# Designing a minibinder for a putative pterin-4-alpha-carbinolamine dehydratase

How can one small protein satisfy backbone hydrogen-bonding groups, cover oily side chains and accommodate nearby charges all at once? That is the problem posed by this site on a putative pterin-4-alpha-carbinolamine dehydratase from Actinomycetes, where strand, helix and loop residues meet.

Target sequence: MADPKQTLTPEQIADAGLTGWHQEDETLTARFDTGDFATGLAFVNRVGLSAEAANHHPEILLTYPEVTVTLSSHDVGGVTSRDLALAGTVSAHAEELGVTIAAD

Starting binder, 70 residues: GKRIREVTLTYKEKDIRLRISFGDDDYDNPNTLFVTVNDEVLPDPIISVDIELDEEADTVTITAYYLEED

In silico complex, binder last:
């Protein structure tokens, strides 16, 4: 089991195979083509509920027609297994709503 | 006693950029929200945010809730 407070190397993050997510310095970011504001708001609600359940919270930018989710573990200043786990959950929410994760 | 202070903003759906993030936990404080609407930072600390979409009017109403200080 990965240490939730240990920062991950770029290689470890890439090995997680999170399609559409990319690392920027100390963050893990993905963009989601939600199409309209109502769909984006529904997506944000699902992400918020999962974040509360995990006690790990992203930064969310809700716009028309896109939602950007940015994850980081601010307590240790980097990307950890907590970020990888929540990223996977966020991607699952997008898939359930028919929302396309944007390519790089 | 404590009271909830409301701040309500209304924007056209196509003109809004809503950023929601969580700040660091403070001693004796619940998780705080930082909310930015079109690059203007709403006063903090925010306890909760309600977002209502009116598809007929093409508007989004954002209501931020705070603890009222005596």
């Amino acid at each position: 089991m990965a240490d939730p407070k240990q920062t991950l190397t770029p290689e470890q993050i890439a090995d997680a195979g999170l399609t559409g997510w990319h690392q920027e310095d100390e963050t893990l970011t993905a963009r989601f083509d939600t199409g309209d504001f109502a769909t984006g708001l529904a997506f944000v609600n699902r992400v918020g509920l999962s974040a509360e359940a995990a006690n790990h919270h992203p930064e969310i930018l809700l716009t028309y027609p896109e939602v950007t989710v940015t994850l980081s573990s601010h307590d240790v200043g980097g990307v950890t297994s907590r970020d990888l786990a929540l990223a996977g959950t966020v991607s699952a929410h997008a898939e359930e709503l028919g929302v396309t994760i944007a390519a790089d | 006693g404590k009271r909830i202070r409301e701040v309500t903003l209304t924007y056209k759906e196509k003109d809004i950029r809503l950023r929601i993030s969580f700040g660091d936990d403070d001693y004796d404080n619940p998780n705080t929200l930082f909310v930015t609407v079109n690059d203007e930072v709403l006063p903090d600390p925010i306890i909760s945010v309600d977002i209502e979409l009116d598809e007929e009017a093409d508007t989004v109403t954002i209501t931020a809730y705070y603890l009222e200080e005596d």

Every structure here is computed, and every outcome is calculated from the modelled interface rather than measured. Each candidate makes replacements in the parent sequence, meaning the best binder so far.

## The binder's strands and nearby loop

Does combining E to V at position 13, K to M at position 14 and I to V at position 20 gain or lose affinity? Neither, by prediction, so the parent sequence stays. Binder V13 keeps contact with target F37 and adds Y64, which binder position 14 still only grazes. In the binder's second strand, V20 preserves the backbone hydrogen bond to target I60.

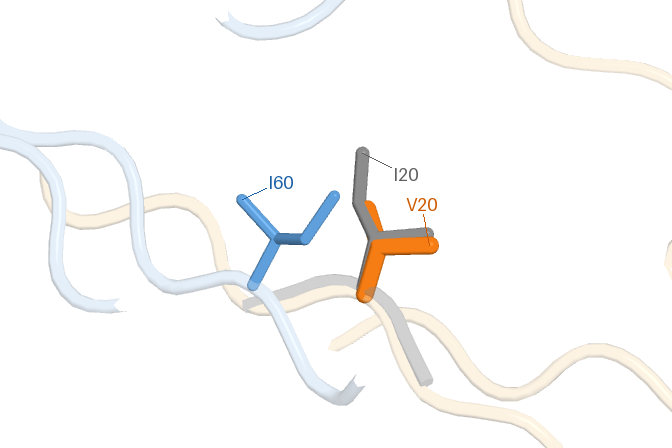
I to V at position 20 beside target I60, with the old side chain gray, the new one orange and target residues blue. Dashes in these pictures mark polar contacts in a single prediction; the text counts only contacts that most of the models share.

What is the likely effect of E to D at position 13, F to R at position 22 and I to M at position 51? Predicted binding falls. The original residues rest against target F37, H57 and L41, respectively. The candidate cannot be placed reliably, and no single replacement can be blamed.

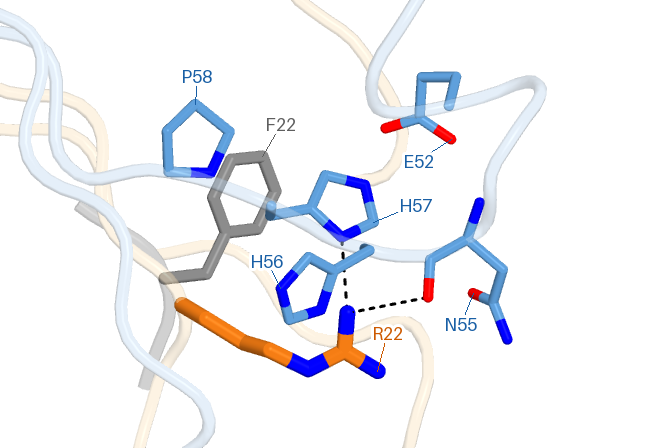
F to R at position 22, with target E52, N55, H56, H57 and P58.

Should L to V at position 18 be avoided? No, it boosts predicted binding and enters the parent sequence. This second-strand residue keeps its backbone hydrogen bond to target L62 but stops packing against it, while binder I51 gains contact with target F37. Valine is compact and suits strands, so it may let the surfaces settle together.

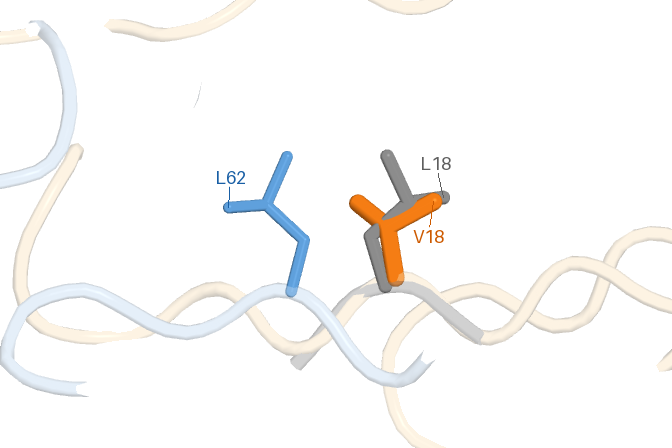
L to V at position 18, beside target L62.

Does I to M at position 4 raise or lower affinity? Predicted affinity is about the same, and I4 stays. Neither side chain makes a consistent target contact from this spot in the first strand.

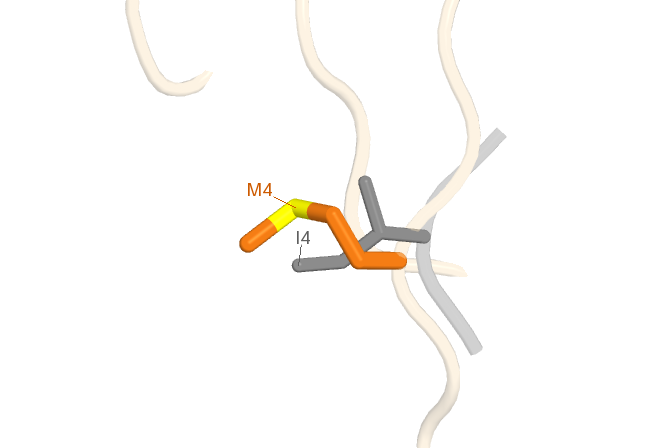
I to M at position 4, with no target residue near enough to draw.

## Around target F37, L41 and Y64

What is K to Y at position 14 likely to do? A large loss of binding is predicted. K14, in a binder loop, lies against target Y64. Although aromatic rings can stack, this candidate has no dependable bound arrangement, so contacts cannot explain the loss.

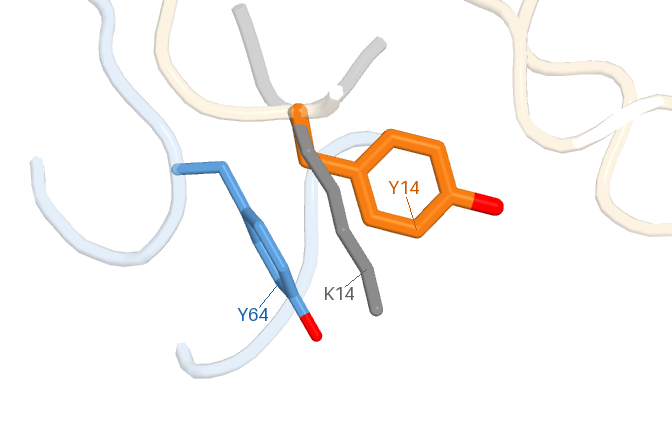
K to Y at position 14, beside target Y64.

Is E to K at position 13 one to avoid? Yes, predicted binding drops. This loop residue still touches target F37 and Y64, but binder K14 loses its contact with Y64. Adjacent positive charges may unsettle the loop.

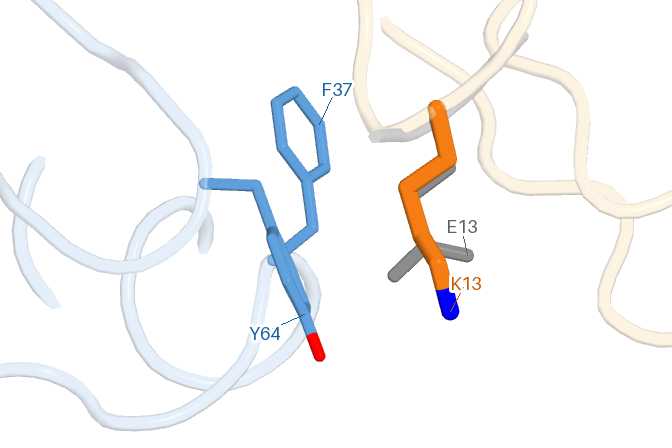
E to K at position 13, with target F37 and Y64.

Does I to V at position 51 gain or lose affinity? It loses predicted affinity. This fourth-strand residue still meets target F37 and L41, while binder E13 parts from target Y64. With one carbon fewer, valine may fill the oily patch less snugly.

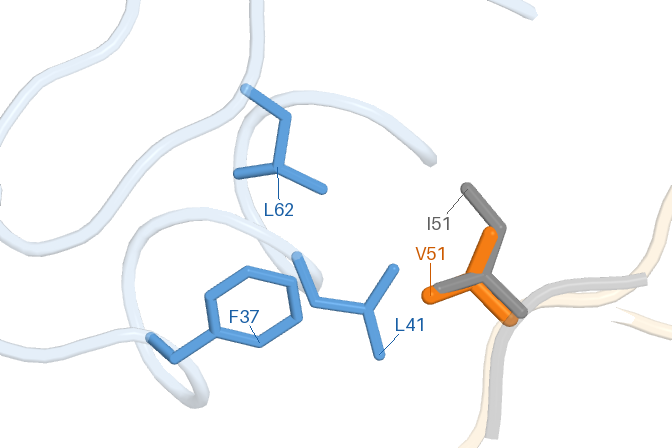
I to V at position 51, with target F37, L41 and L62.

## The paired strands and the loop leading in

What should be expected from I to N at position 20? Predicted binding falls sharply. Binder I20 shares a backbone hydrogen bond with target I60, whereas the candidate finds no reliable placement. Asparagine is polar and favors strands less than isoleucine or valine, which may undermine the pairing.

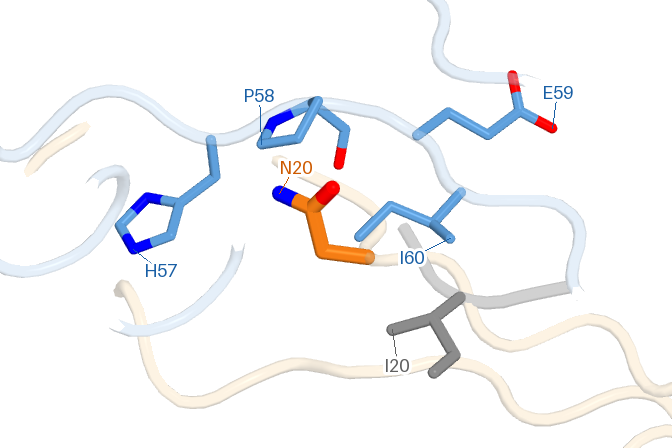
I to N at position 20, laid onto the parent's pose, with target H57, P58, E59 and I60.

Should V to W at position 18 be avoided? Yes, predicted binding drops steeply. Binder V18 pairs with the backbone of target L62, but with tryptophan the complex becomes uncertain. The large ring probably crowds a position where even leucine fares worse than valine.

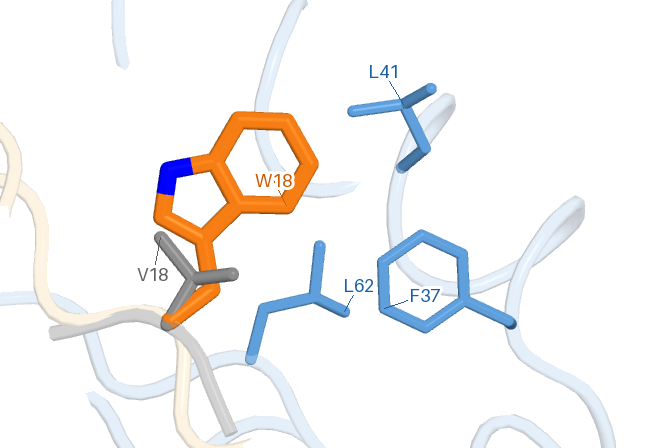
V to W at position 18, with target F37, L41 and L62.

Does I to Y at position 16 strengthen or weaken binding? The prediction is far weaker binding. Binder I16 leans on target F37 from the loop, and the candidate yields no trustworthy pose. There may be too little room for tyrosine.

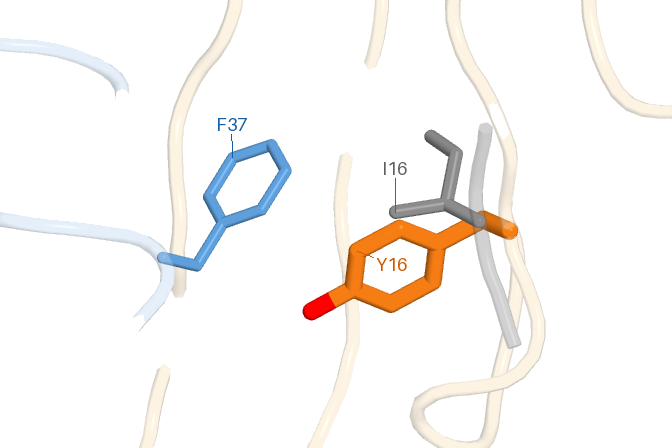
I to Y at position 16, beside target F37.

What is the likely effect of R to F at position 17? A large loss of binding is expected. The binder's loop arginine lies against target T63, a small polar residue that may suit a flexible partner better than a rigid ring. The candidate's placement is too uncertain to confirm this.

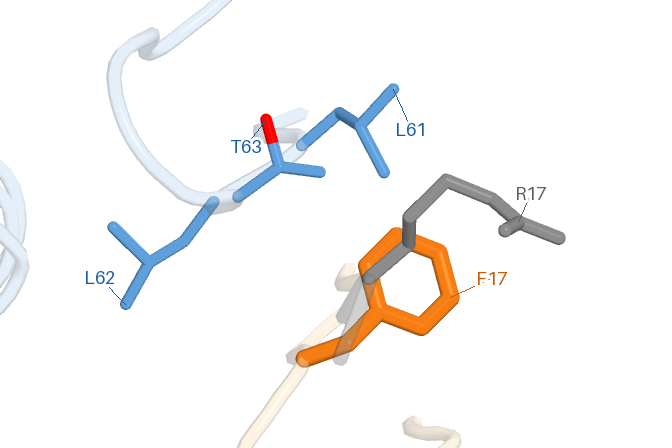
R to F at position 17, with target L61, L62 and T63.

Should a designer avoid V to I at position 18? Yes, computed binding declines. Isoleucine keeps the backbone bond and restores packing against target L62, but binder E13 loses target Y64 and binder I51 loses target F37. As with leucine, extra bulk here seems to cost contacts elsewhere.

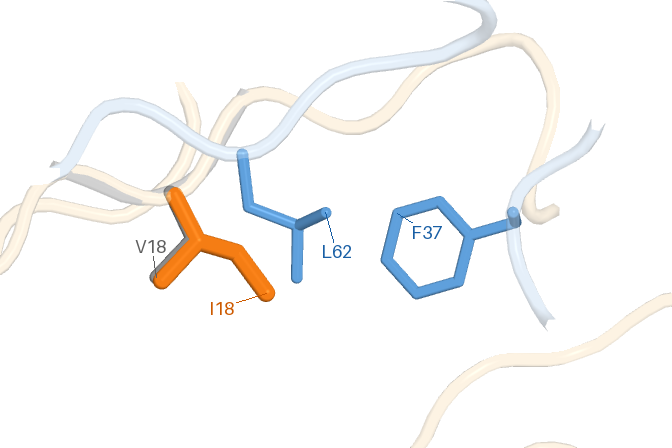
V to I at position 18, with target F37 and L62.

Does E to D at position 13, on its own, gain or lose affinity? It loses a great deal of predicted affinity. Binder E13 reaches target F37 and Y64, while D13 holds no lasting contact. Aspartate keeps the charge but probably offers these rings too little nonpolar surface.

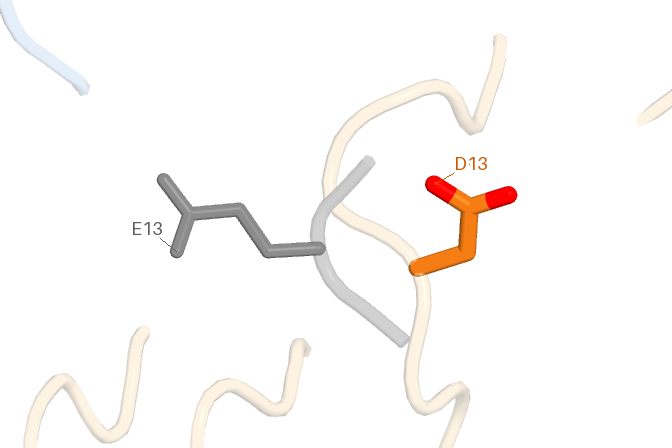
E to D at position 13, with the old binder laid onto the new pose and no target residue near enough to draw.

How is R to Y at position 19 likely to affect binding? A loss is predicted. Binder R19, in the second strand, lies across target E59 and L61 and forms a salt bridge with E59. Tyrosine touches and hydrogen-bonds to E59, which apparently cannot make up for the lost charge pairing and L61 contact.

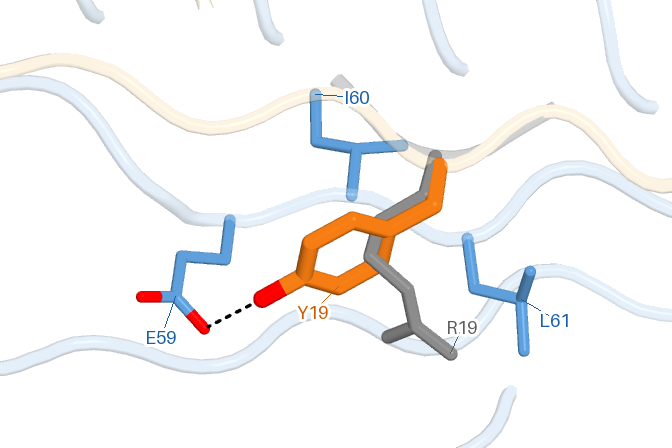
R to Y at position 19, with target E59, I60 and L61.

## The target's histidine loop

Should F to P at position 22 be avoided? No, predicted binding improves, and P22 joins the parent sequence. At the end of the second strand, binder F22 presses on target H57, whereas proline only brushes H57 and P58. However, binder Y27 gains backbone hydrogen bonding with target H57, and binder D28 hydrogen-bonds to target H56. Removing the aromatic ring or stiffening the backbone may let this binder loop approach.

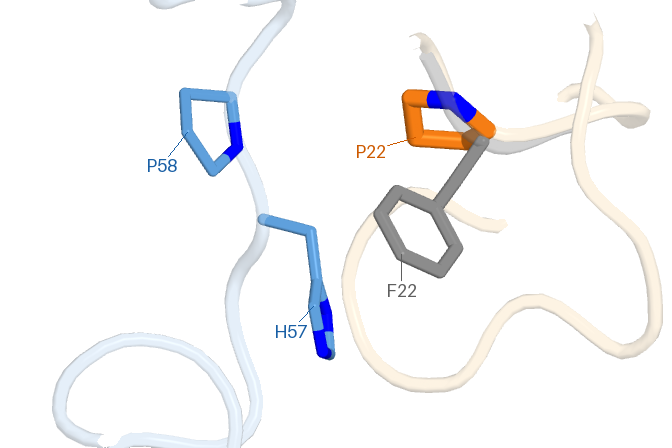
F to P at position 22, with target H57 and P58.

## Across the target's helix and strand

Does combining E to M at position 13, I to A at position 16 and S to K at position 21 gain or lose affinity? It gains predicted affinity, and all three are carried forward. Each keeps its target partners: F37 and Y64 for M13, F37 for A16, and E59 for K21. Binder L53 gains target L41, while binder I51 loses target F37. Methionine may suit the rings and lysine the acid, but their separate contributions are unknown.

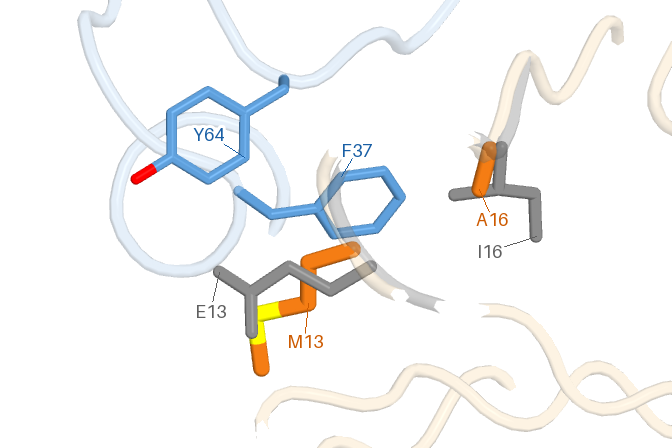
I to A at position 16 and E to M at position 13, with target F37 and Y64.

What is likely to follow from R to L at position 19, I to L at position 51 and L to W at position 53? Predicted binding is far weaker. Binder L19 keeps target L61 but loses the E59 salt bridge. In the fourth strand, L51 leaves target L41 and only skims L62, while W53 keeps target F37 and L41 but loses A38. Binder K14 and A16 also lose their aromatic partners, although binder Y27 gains a hydrogen bond and packing with target E59. The loss cannot be assigned to one replacement.

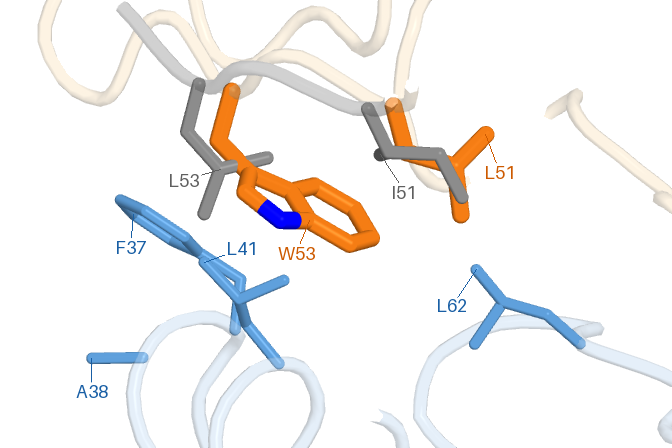
L to W at position 53 and I to L at position 51, with target F37, A38, L41 and L62.

Should the combination of M to V at position 13, I to N at position 20 and E to D at position 55 be avoided? Yes, predicted binding drops greatly. In the parent sequence, M13 meets target F37 and Y64, I20 pairs with target I60, and loop residue E55 grazes target A38. The candidate has no reliable pose. N20 is a plausible cause, given its earlier effect alone, though the others may contribute.

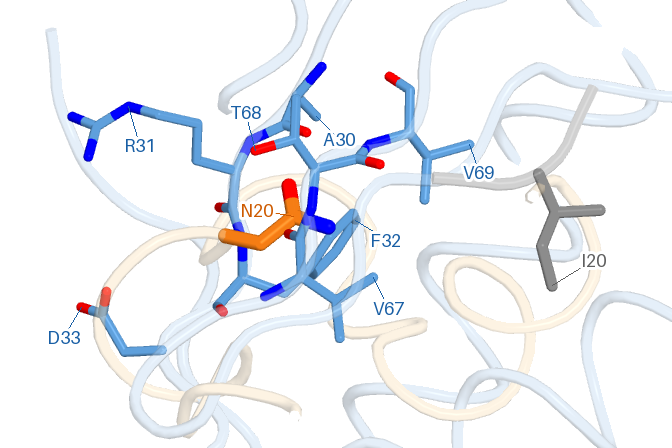
I to N at position 20, laid onto the parent's pose, with target A30 to D33 and V67 to V69.

## The whole interface

The best design carries M13, A16, V18, K21 and P22. It is predicted to bind far better than the starting binder, and its interface is modelled with confidence.

Final sequence: GKRIREVTLTYKMKDARVRIKPGDDDYDNPNTLFVTVNDEVLPDPIISVDIELDEEADTVTITAYYLEED

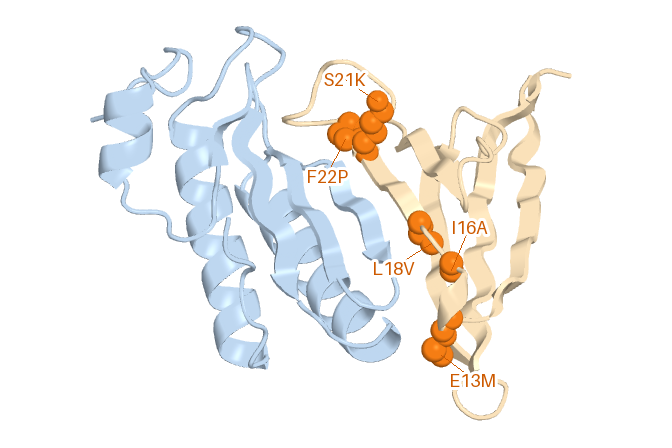
The final complex, with the target pale blue, the binder pale orange and side chains that differ from the start as orange spheres.

The predictions favor a binder strand whose backbone pairs with target L62 and I60, using compact valine at position 18 and a strand-forming residue such as isoleucine at 20. Arginine at 19 supplies the salt bridge to target E59, with binder K21 alongside. Proline at 22 is favored, with binder Y27 and D28 engaging the target's histidine loop and D28 also pairing with target R82.

Around target F37, A38, L41 and Y64, the favored design offers small to medium nonpolar side chains: M13, A16, I51, L53 and V60. Support for M13, A16 and K21 applies to them as a group. Flexible binder K14 and R17 rest against target Y64 and T63, respectively.

The predictions argue against the aromatic replacements tried at binder positions 14 and 16 through 19, larger side chains than valine at 18, aspartate or lysine at 13, asparagine at 20 and valine at 51.